Designing a minibinder against the toxin RelE

This site on the addiction module toxin RelE, from the Microgenomates group, posed a mixed chemical problem. A lysine-rich helix lay alongside acidic residues, exposed hydrophobic side chains and a strand, so a binder had to cover nonpolar surface while accommodating both kinds of charge. Nothing was assayed, and all structures and effects on binding were model predictions.

Target sequence: MYKIVYYENDHGDVPVSDFLDKQNSKVQTKIIKHVSLLAKEGRNLRRPYADYLRDGMYELRVKFSPNEYRMLYFFFQRTDIVITHGFVKKTDQVPESEVLKALKYKLDYERRNKNEQRLLQK

Starting binder, 94 residues: DKVEELKKKLKEFFKFDDDNDNFSEEELLMGKLYRLIISSSKDLEKRVKKIVEEFKDISKETIMAIFAFLSEQFSGKNEKKVKEILELILKLRQ

Co-folded model of the target and the binder:
Amino acid sequence: MYKIVYYENDHGDVPVSDFLDKQNSKVQTKIIKHVSLLAKEGRNLRRPYADYLRDGMYELRVKFSPNEYRMLYFFFQRTDIVITHGFVKKTDQVPESEVLKALKYKLDYERRNKNEQRLLQK
Amino acid sequence: DKVEELKKKLKEFFKFDDDNDNFSEEELLMGKLYRLIISSSKDLEKRVKKIVEEFKDISKETIMAIFAFLSEQFSGKNEKKVKEILELILKLRQ
């Protein structure tokens, strides 16, 4: 089972939290059920619940009528799934802007955390 | 027995049924607590008070089962926050 980490920038902002604050409690609960499934299944989670995008980024798919929601995530080390942010999907494909946002967060997270992890391994 | 039945219901949470958009009061509480864990700590005690009042009929045993489940989901800073929120709830419920 993987541990879930929510990306946090260097100012303490948590994009997943900001996104969830805009949703009602049923949507929040539905998303959390999908995140729990992801934590359990990890790399084994496949369509229709998850898919690979590019550059190490994945999408978690959540339906709650009439909307479709996405949470973008990546794997970090052997233990963690880092969720970068969420959004309501309004088009057939995940918008390039959302993928680029997730990649920016991933690079920031990896930069701030990889050096610490390498030092602890020594 | 009611605690054991609840633990089974919470374990069924991992038996995924994407067609079910109706959630129990316990699942809604879990969702609200999850949101608190990942959000800023601004006004944390005030926000916990609102949750305690909204879910005042949920038993202590049920709350402990939910937090056992939630504590498995997090690492790092959020793991500490799970404990902080539980302590606040227990304090506020007397």

Each trial was built on and compared with the best design so far, called the reference. Substitutions always refer to the binder, and target residues are identified as such.

Trial 1 made Y34K/K77V. Y34, on binder helix 2, hydrogen-bonded to target Y6 and lay against target Y6 and I32, while K77 only grazed target E8. The variant ranked lower. The pose shifted and K34 kept only the I32 contact, suggesting that a flexible lysine was a poor replacement for a hydrogen-bonding ring.

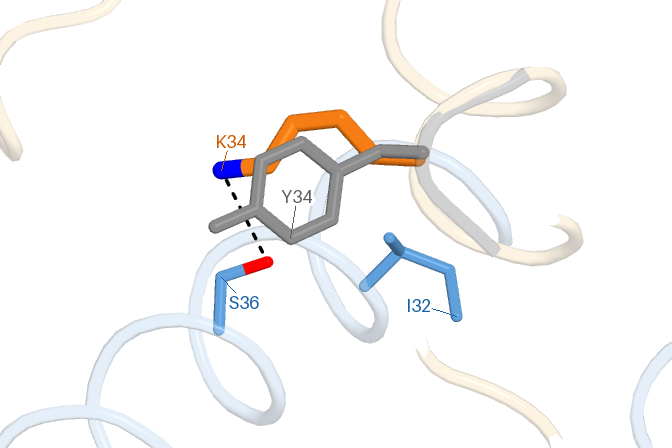
Y34K near target I32 and S36, with the old binder overlaid on the new pose, the old side chain gray, the new one orange and target residues blue. These views use one predicted model apiece and draw its polar contacts as dashes; some don't hold up in repeat predictions, and the text doesn't count them.

Trial 2 combined F16W/D18E/E27R/F74I. In the binder's first loop, F16 rested on target H34, L37 and Y49, and D18 bound target K30 and H34. E27 was near target K33, and F74 met target Y6. Computed binding fell sharply. No reliable pose emerged, leaving the cause open, although losing an acid and adding an arginine beside target lysines may have hurt.

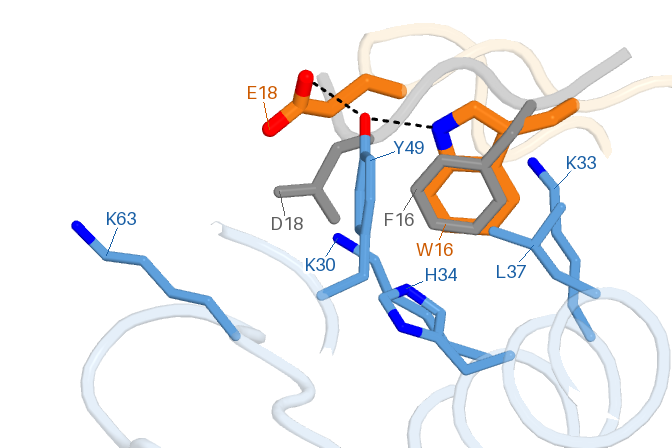
F16W and D18E with target K30, K33, H34, L37, Y49 and K63.

Trial 3 introduced F14S/L28S/I38S/S39H. F14 touched target S36, L28 target S25 and K26, and I38 target Y6 and S17, while S39 was marginal. This was a far poorer predicted binder. The complex could not be placed with confidence, plausibly because the serines stripped hydrophobic surface from several parts of the interface.

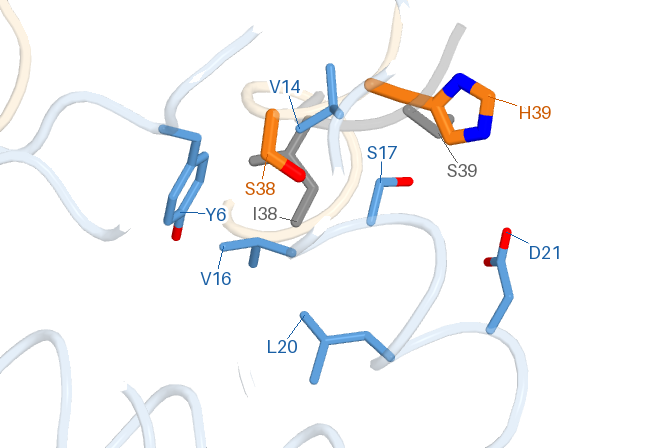
I38S and S39H with target Y6, V14, V16, S17, L20 and D21.

Trial 4 tested F13Y/S71N. F13, on helix 1, leaned on target K33, and S71 skimmed target K3. The ranking was essentially unchanged, and the reference stayed. Y13 hardly reached K33 and N71 had no lasting partner, so the original contacts seemed to count for little in this pose.

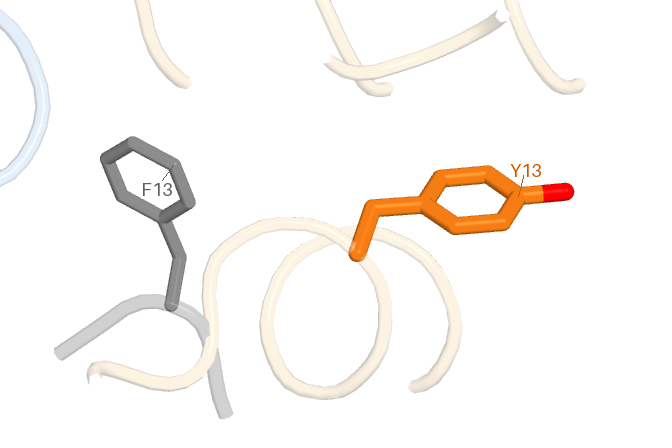
F13Y with the old binder overlaid on the new pose and no target residue near enough to draw.

Trial 5 paired D18H/L28E, replacing the aspartate that bound target K30 and H34 and the leucine against target S25 and K26. The pair was expected to reduce affinity. In a shifted pose, E28 gained a salt bridge to target K26, but H18 lost both the K30 salt bridge and the H34 hydrogen bond. The new charge pair apparently did not repay what was given up.

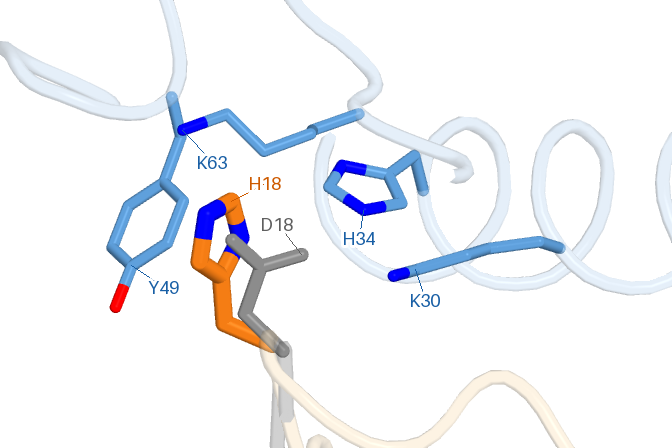
D18H with target K30, H34, Y49 and K63.

Trial 6 made F23R/Y34F/R35I/Q73M. F23 covered target K26, T29, K30 and K33, Y34 hydrogen-bonded to target Y6, R35 paired with target D21, and Q73 bonded to the backbone of target I4. Computed binding went down. Those polar links disappeared, R23 put positive charge beside target K33, and binder D18 and D21 lost their salt bridges to target K30. Any of these could have contributed.

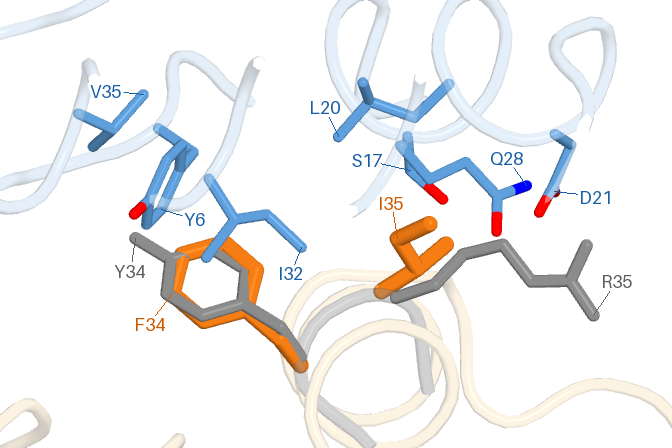
R35I and Y34F with target Y6, S17, L20, D21, Q28, I32 and V35.

Trial 7 brought in I38M/S39K/S40Q/Q73L. I38 sat on target Y6 and S17, the serines had little or no contact, and Q73 held the backbone of target I4. The design ranked higher and became the reference. M38 extended to target V16 and L20, K39 formed a salt bridge with target D21, and L73 met target V35 and S36, while Q40 stayed free. Fuller hydrophobic coverage and a matched charge probably helped, though no substitution was isolated.

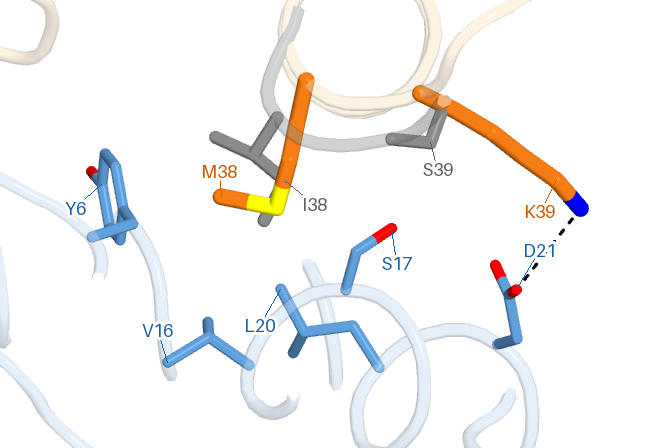
I38M and S39K with target Y6, V16, S17, L20 and D21.

Trial 8 tried K15Y/Y34H. K15 brushed target K33, and Y34 still lay on target Y6 and I32. The result was a better predicted binder, and both substitutions were kept. H34 preserved those contacts and the hydrogen bond to Y6, and binder R35 gained a hydrogen bond to target Q28. The smaller ring may have let helix 2 settle. Y15 made little contact, but removing a positive charge near K33 could also have helped.

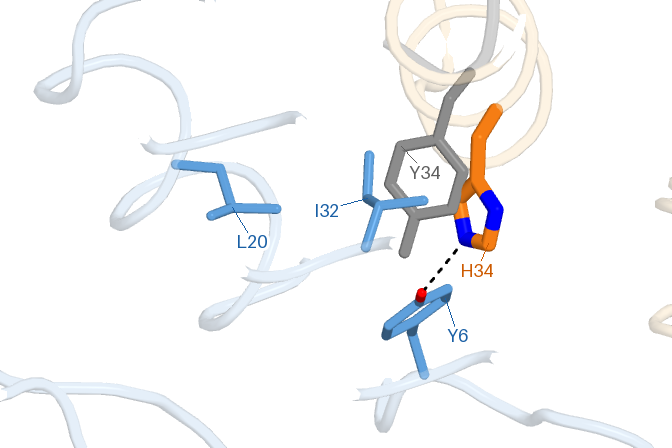
Y34H with target Y6, L20 and I32.

Trial 9 changed the same positions with Y15F/H34F. Y15 was at the edge of target K33, and H34 hydrogen-bonded to target Y6. The variant ranked far lower. F15 remained peripheral, while F34 touched target Y6, I32 and V35 but could not form the hydrogen bond. That loss was the likeliest explanation, with the caveat that position 15 also lost its hydroxyl.

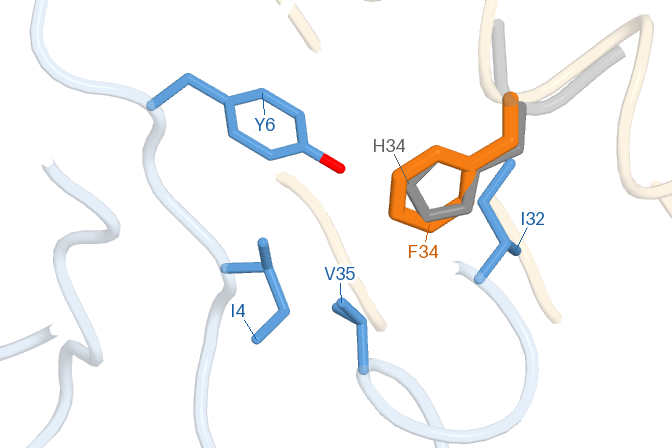
H34F with target I4, Y6, I32 and V35.

Trial 10 combined Y15W/F23E/E27H/K77H. Y15 had little contact, F23 covered the target's lysine-rich helix, and E27 and K77 now formed salt bridges with target K33 and E8, respectively. A large reduction in affinity was predicted. W15 reached target S36, L37 and K40, but both bridges vanished and E23 kept only target T29. An acid seemingly could not replace a ring lying across the lysines' hydrocarbon stems.

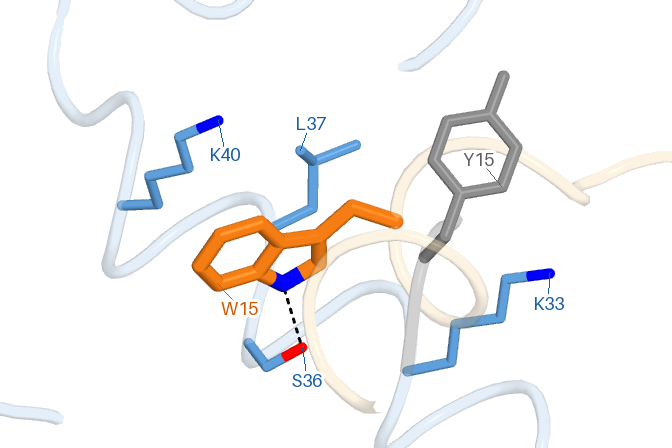
Y15W with target K33, S36, L37 and K40.

Trial 11 made F16V/E27G/G31W. F16 lay on target K33, H34, L37 and Y49, E27 paired with target K33, and G31 sat close to target T29 and I32. Computed binding stayed about level, so the reference was retained. The pose moved, with W31 contacting target Q28, T29 and I32 while V16 and G27 largely let go. Gains and losses may have cancelled.

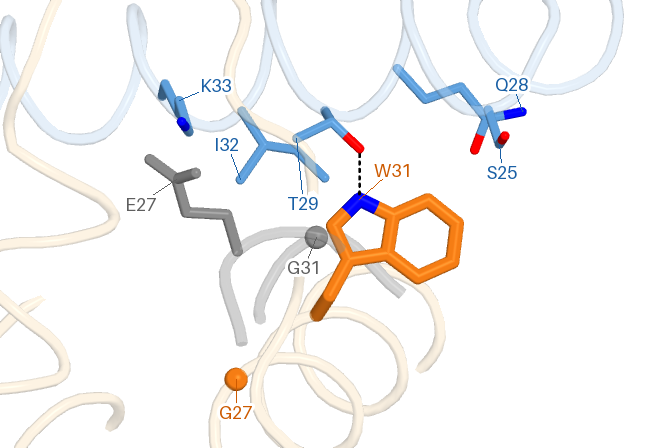
G31W and E27G with target S25, Q28, T29, I32 and K33.

Trial 12 tested Y15L/D21A/F23M/M30L. Binder D21 paired with target K30 and touched target F64, F23 spanned target K26 to K33, M30 met target I32, and Y15 was peripheral. This was a poorer predicted binder. M23 kept most of the ring's contacts, but A21 and L30 had no stable partners and L15 had little contact. The missing salt bridge and I32 contact were plausible causes.

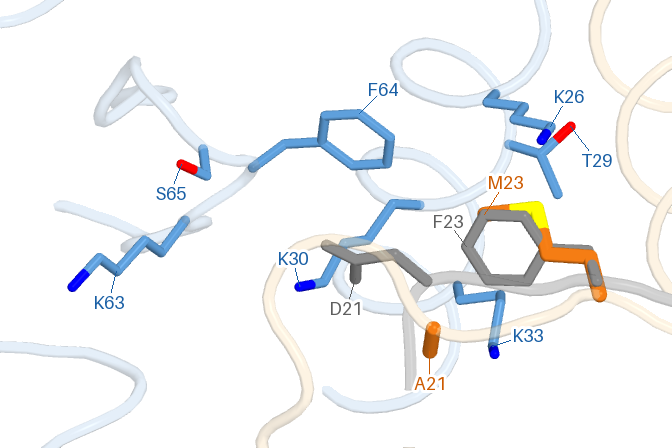
F23M and D21A with target K26, T29, K30, K33, K63, F64 and S65.

Trial 13 introduced F16S/N20S/N78S. F16 rested on target K33, H34, L37 and Y49, whereas neither asparagine had a steady partner. Computed binding went up, and this became the reference. S16 made a backbone hydrogen bond to target K33, binder F13 and F14 closed onto that lysine, and binder D17 hydrogen-bonded to target Y49. Removing the ring may have let the loop reseat, although the other serines could have shared the credit.

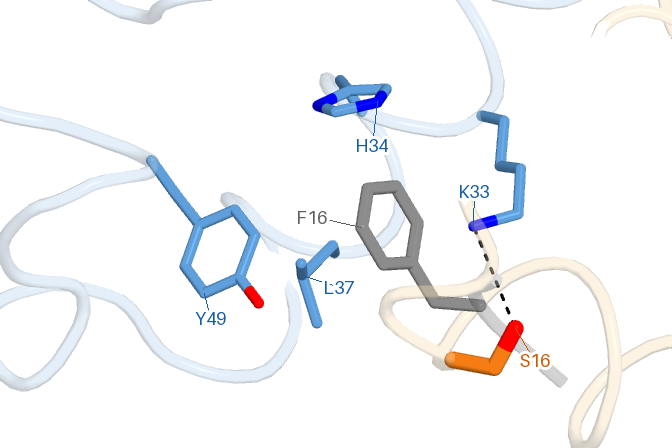
F16S with target K33, H34, L37 and Y49.

Trial 14 made D17N/D21K/F23W/E72K. D17 hydrogen-bonded to target Y49, binder D21 engaged target K30, F64 and S65, F23 covered target K26, T29 and K30, and E72 touched target M1 and K3. The design ranked much lower. W23 and K72 kept the old contacts, but N17 lost the hydrogen bond and K21 lost the aspartate's partners. A strong shift toward positive charge probably suited this lysine-rich face badly.

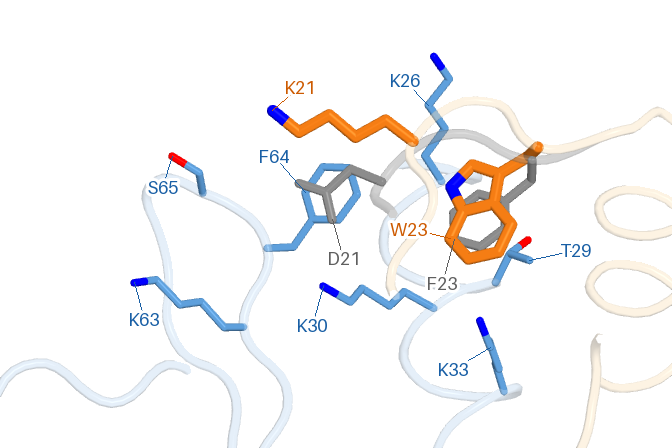
F23W and D21K with target K26, T29, K30, K33, K63, F64 and S65.

Trial 15 paired F13Y/L28N. F13 lay against target K33, and L28 only skimmed target S25, K26 and T29. These were expected to reduce affinity. Y13 gained a backbone hydrogen bond to K33, but binder S16 and D18 lost theirs, and N28 hardly touched the target. F13Y had been tolerated in trial 4, which cast some suspicion on L28N, though the reference had since changed.

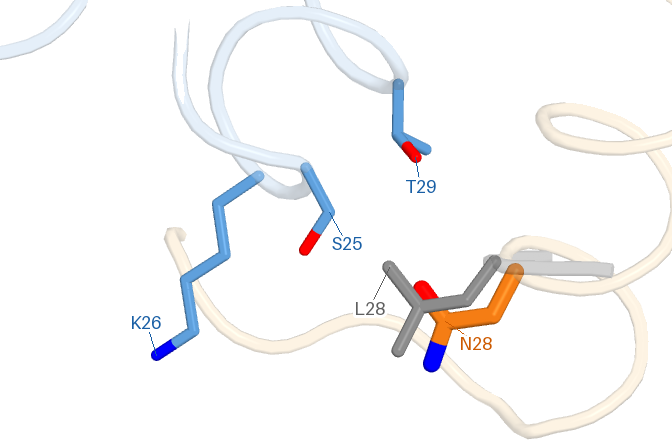
L28N with target S25, K26 and T29.

Trial 16 tried F23T/F74I/K77Y. F23 covered target K26, T29 and K30, F74 lay on target I4 and Y6, and K77 had no persistent contact. Computed binding dropped steeply. T23 retained only T29, I74 scarcely reached its neighbours, and Y77 found no partner. Short branched side chains probably could not span the surfaces the rings had covered.

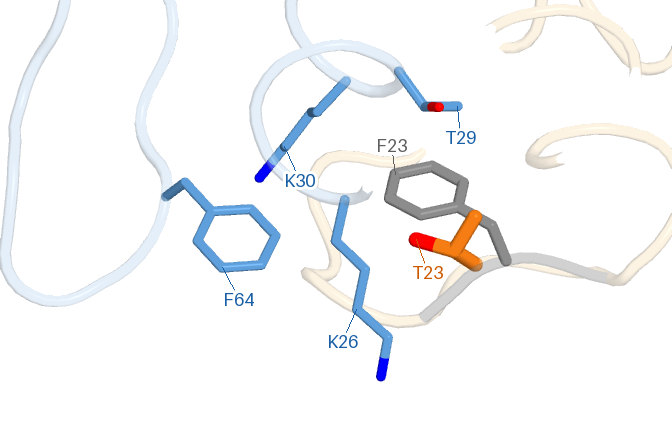
F23T with target K26, T29, K30 and F64.

Trial 17 combined F13Q/G31L/H34M/K39L. F13 touched target K33, G31 was near target T29 and I32, H34 hydrogen-bonded to target Y6, and K39 now paired with target D18. The variant was a much poorer predicted binder. It had no dependable pose to interpret, though methionine and leucine could not have kept the hydrogen bond and salt bridge.

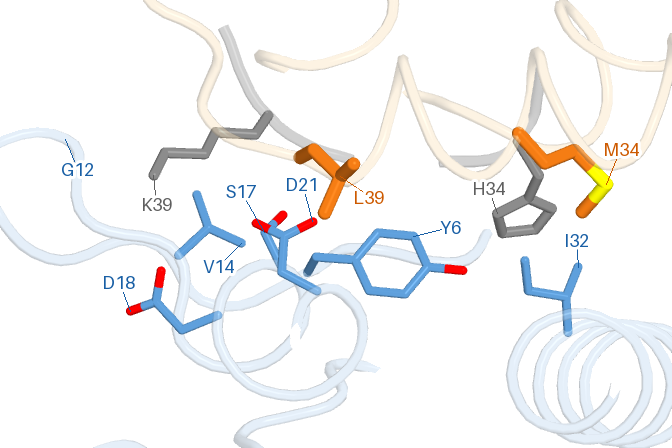
K39L and H34M with target Y6, G12, V14, S17, D18, D21 and I32.

Trial 18 made E27D/K32R on helix 2, where E27 grazed target T29 and K32 grazed target S25. The design ranked higher and became the reference. D27 stayed marginal, R32 had no steady partner, and binder F69 gained contact with target S36. These contacts did not clearly explain the improvement.

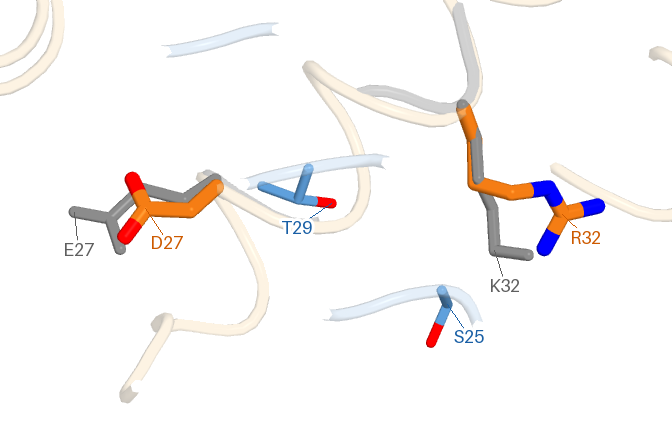
E27D and K32R with target S25 and T29.

Trial 19 tested Y15E/D18E/M38L/L73K. Y15 now lay on target M1, S36 and K40, and M38 on target Y6, V16, S17 and L20. Binder D18 and L73 made backbone hydrogen bonds to target K33 and I4, respectively. The set was expected to reduce affinity greatly. Those bonds survived, but E15 lost M1, L38 lost L20, and binder R35 lost its hydrogen bonds to target S17. Thinner hydrophobic coverage may have been partly responsible.

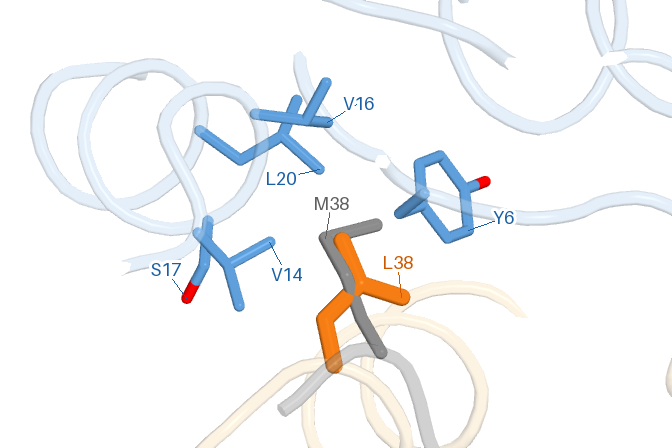
M38L with target Y6, V14, V16, S17 and L20.

The best design came from trial 18 and ranked far above the start, with a confidently predicted interface. It carried K15Y/F16S/N20S/E27D/K32R/Y34H/I38M/S39K/S40Q/Q73L/N78S.

Final binder: DKVEELKKKLKEFFYSDDDSDNFSEEDLLMGRLHRLIMKQSKDLEKRVKKIVEEFKDISKETIMAIFAFLSELFSGKSEKKVKEILELILKLRQ

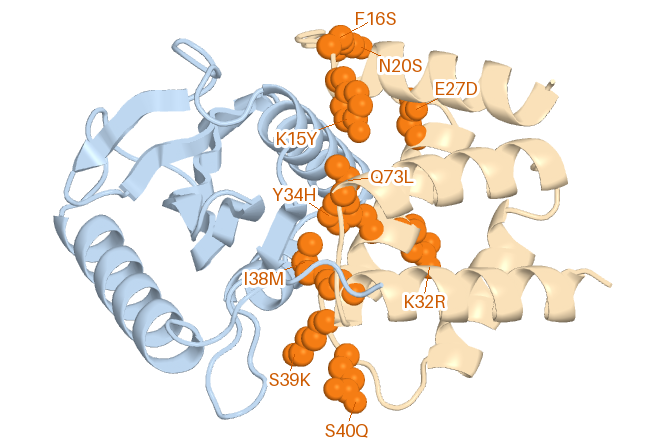
The whole final complex, with the target pale blue, the binder pale orange and side chains that differ from the start shown as orange spheres.

Because substitutions always came in groups, the lessons for individual positions remained inferences. Around target Y6, L20 and I32, the predictions favored a hydrogen-bonding ring at binder position 34 and a long, flexible methionine at 38. Binder R35 and K39 supplied positive charge for target D21 and D18, respectively. Along the target strand, binder L73 made a backbone hydrogen bond to I4, and binder F74 covered I4 and Y6.

On the lysine-rich helix, the predictions favored an acidic binder loop, with D19 and D21 facing target K30, and F23 lying across target K26, T29 and K30. Binder F13, F14 and Y15 covered the stretch from target K33 to K40, and a small serine sufficed at binder position 16. The changes to avoid were added positive charge in that loop, replacement of F23, polar residues in place of L28, shorter side chains at 38 or 74, and any residue at 34 that gave up the hydrogen bond to target Y6.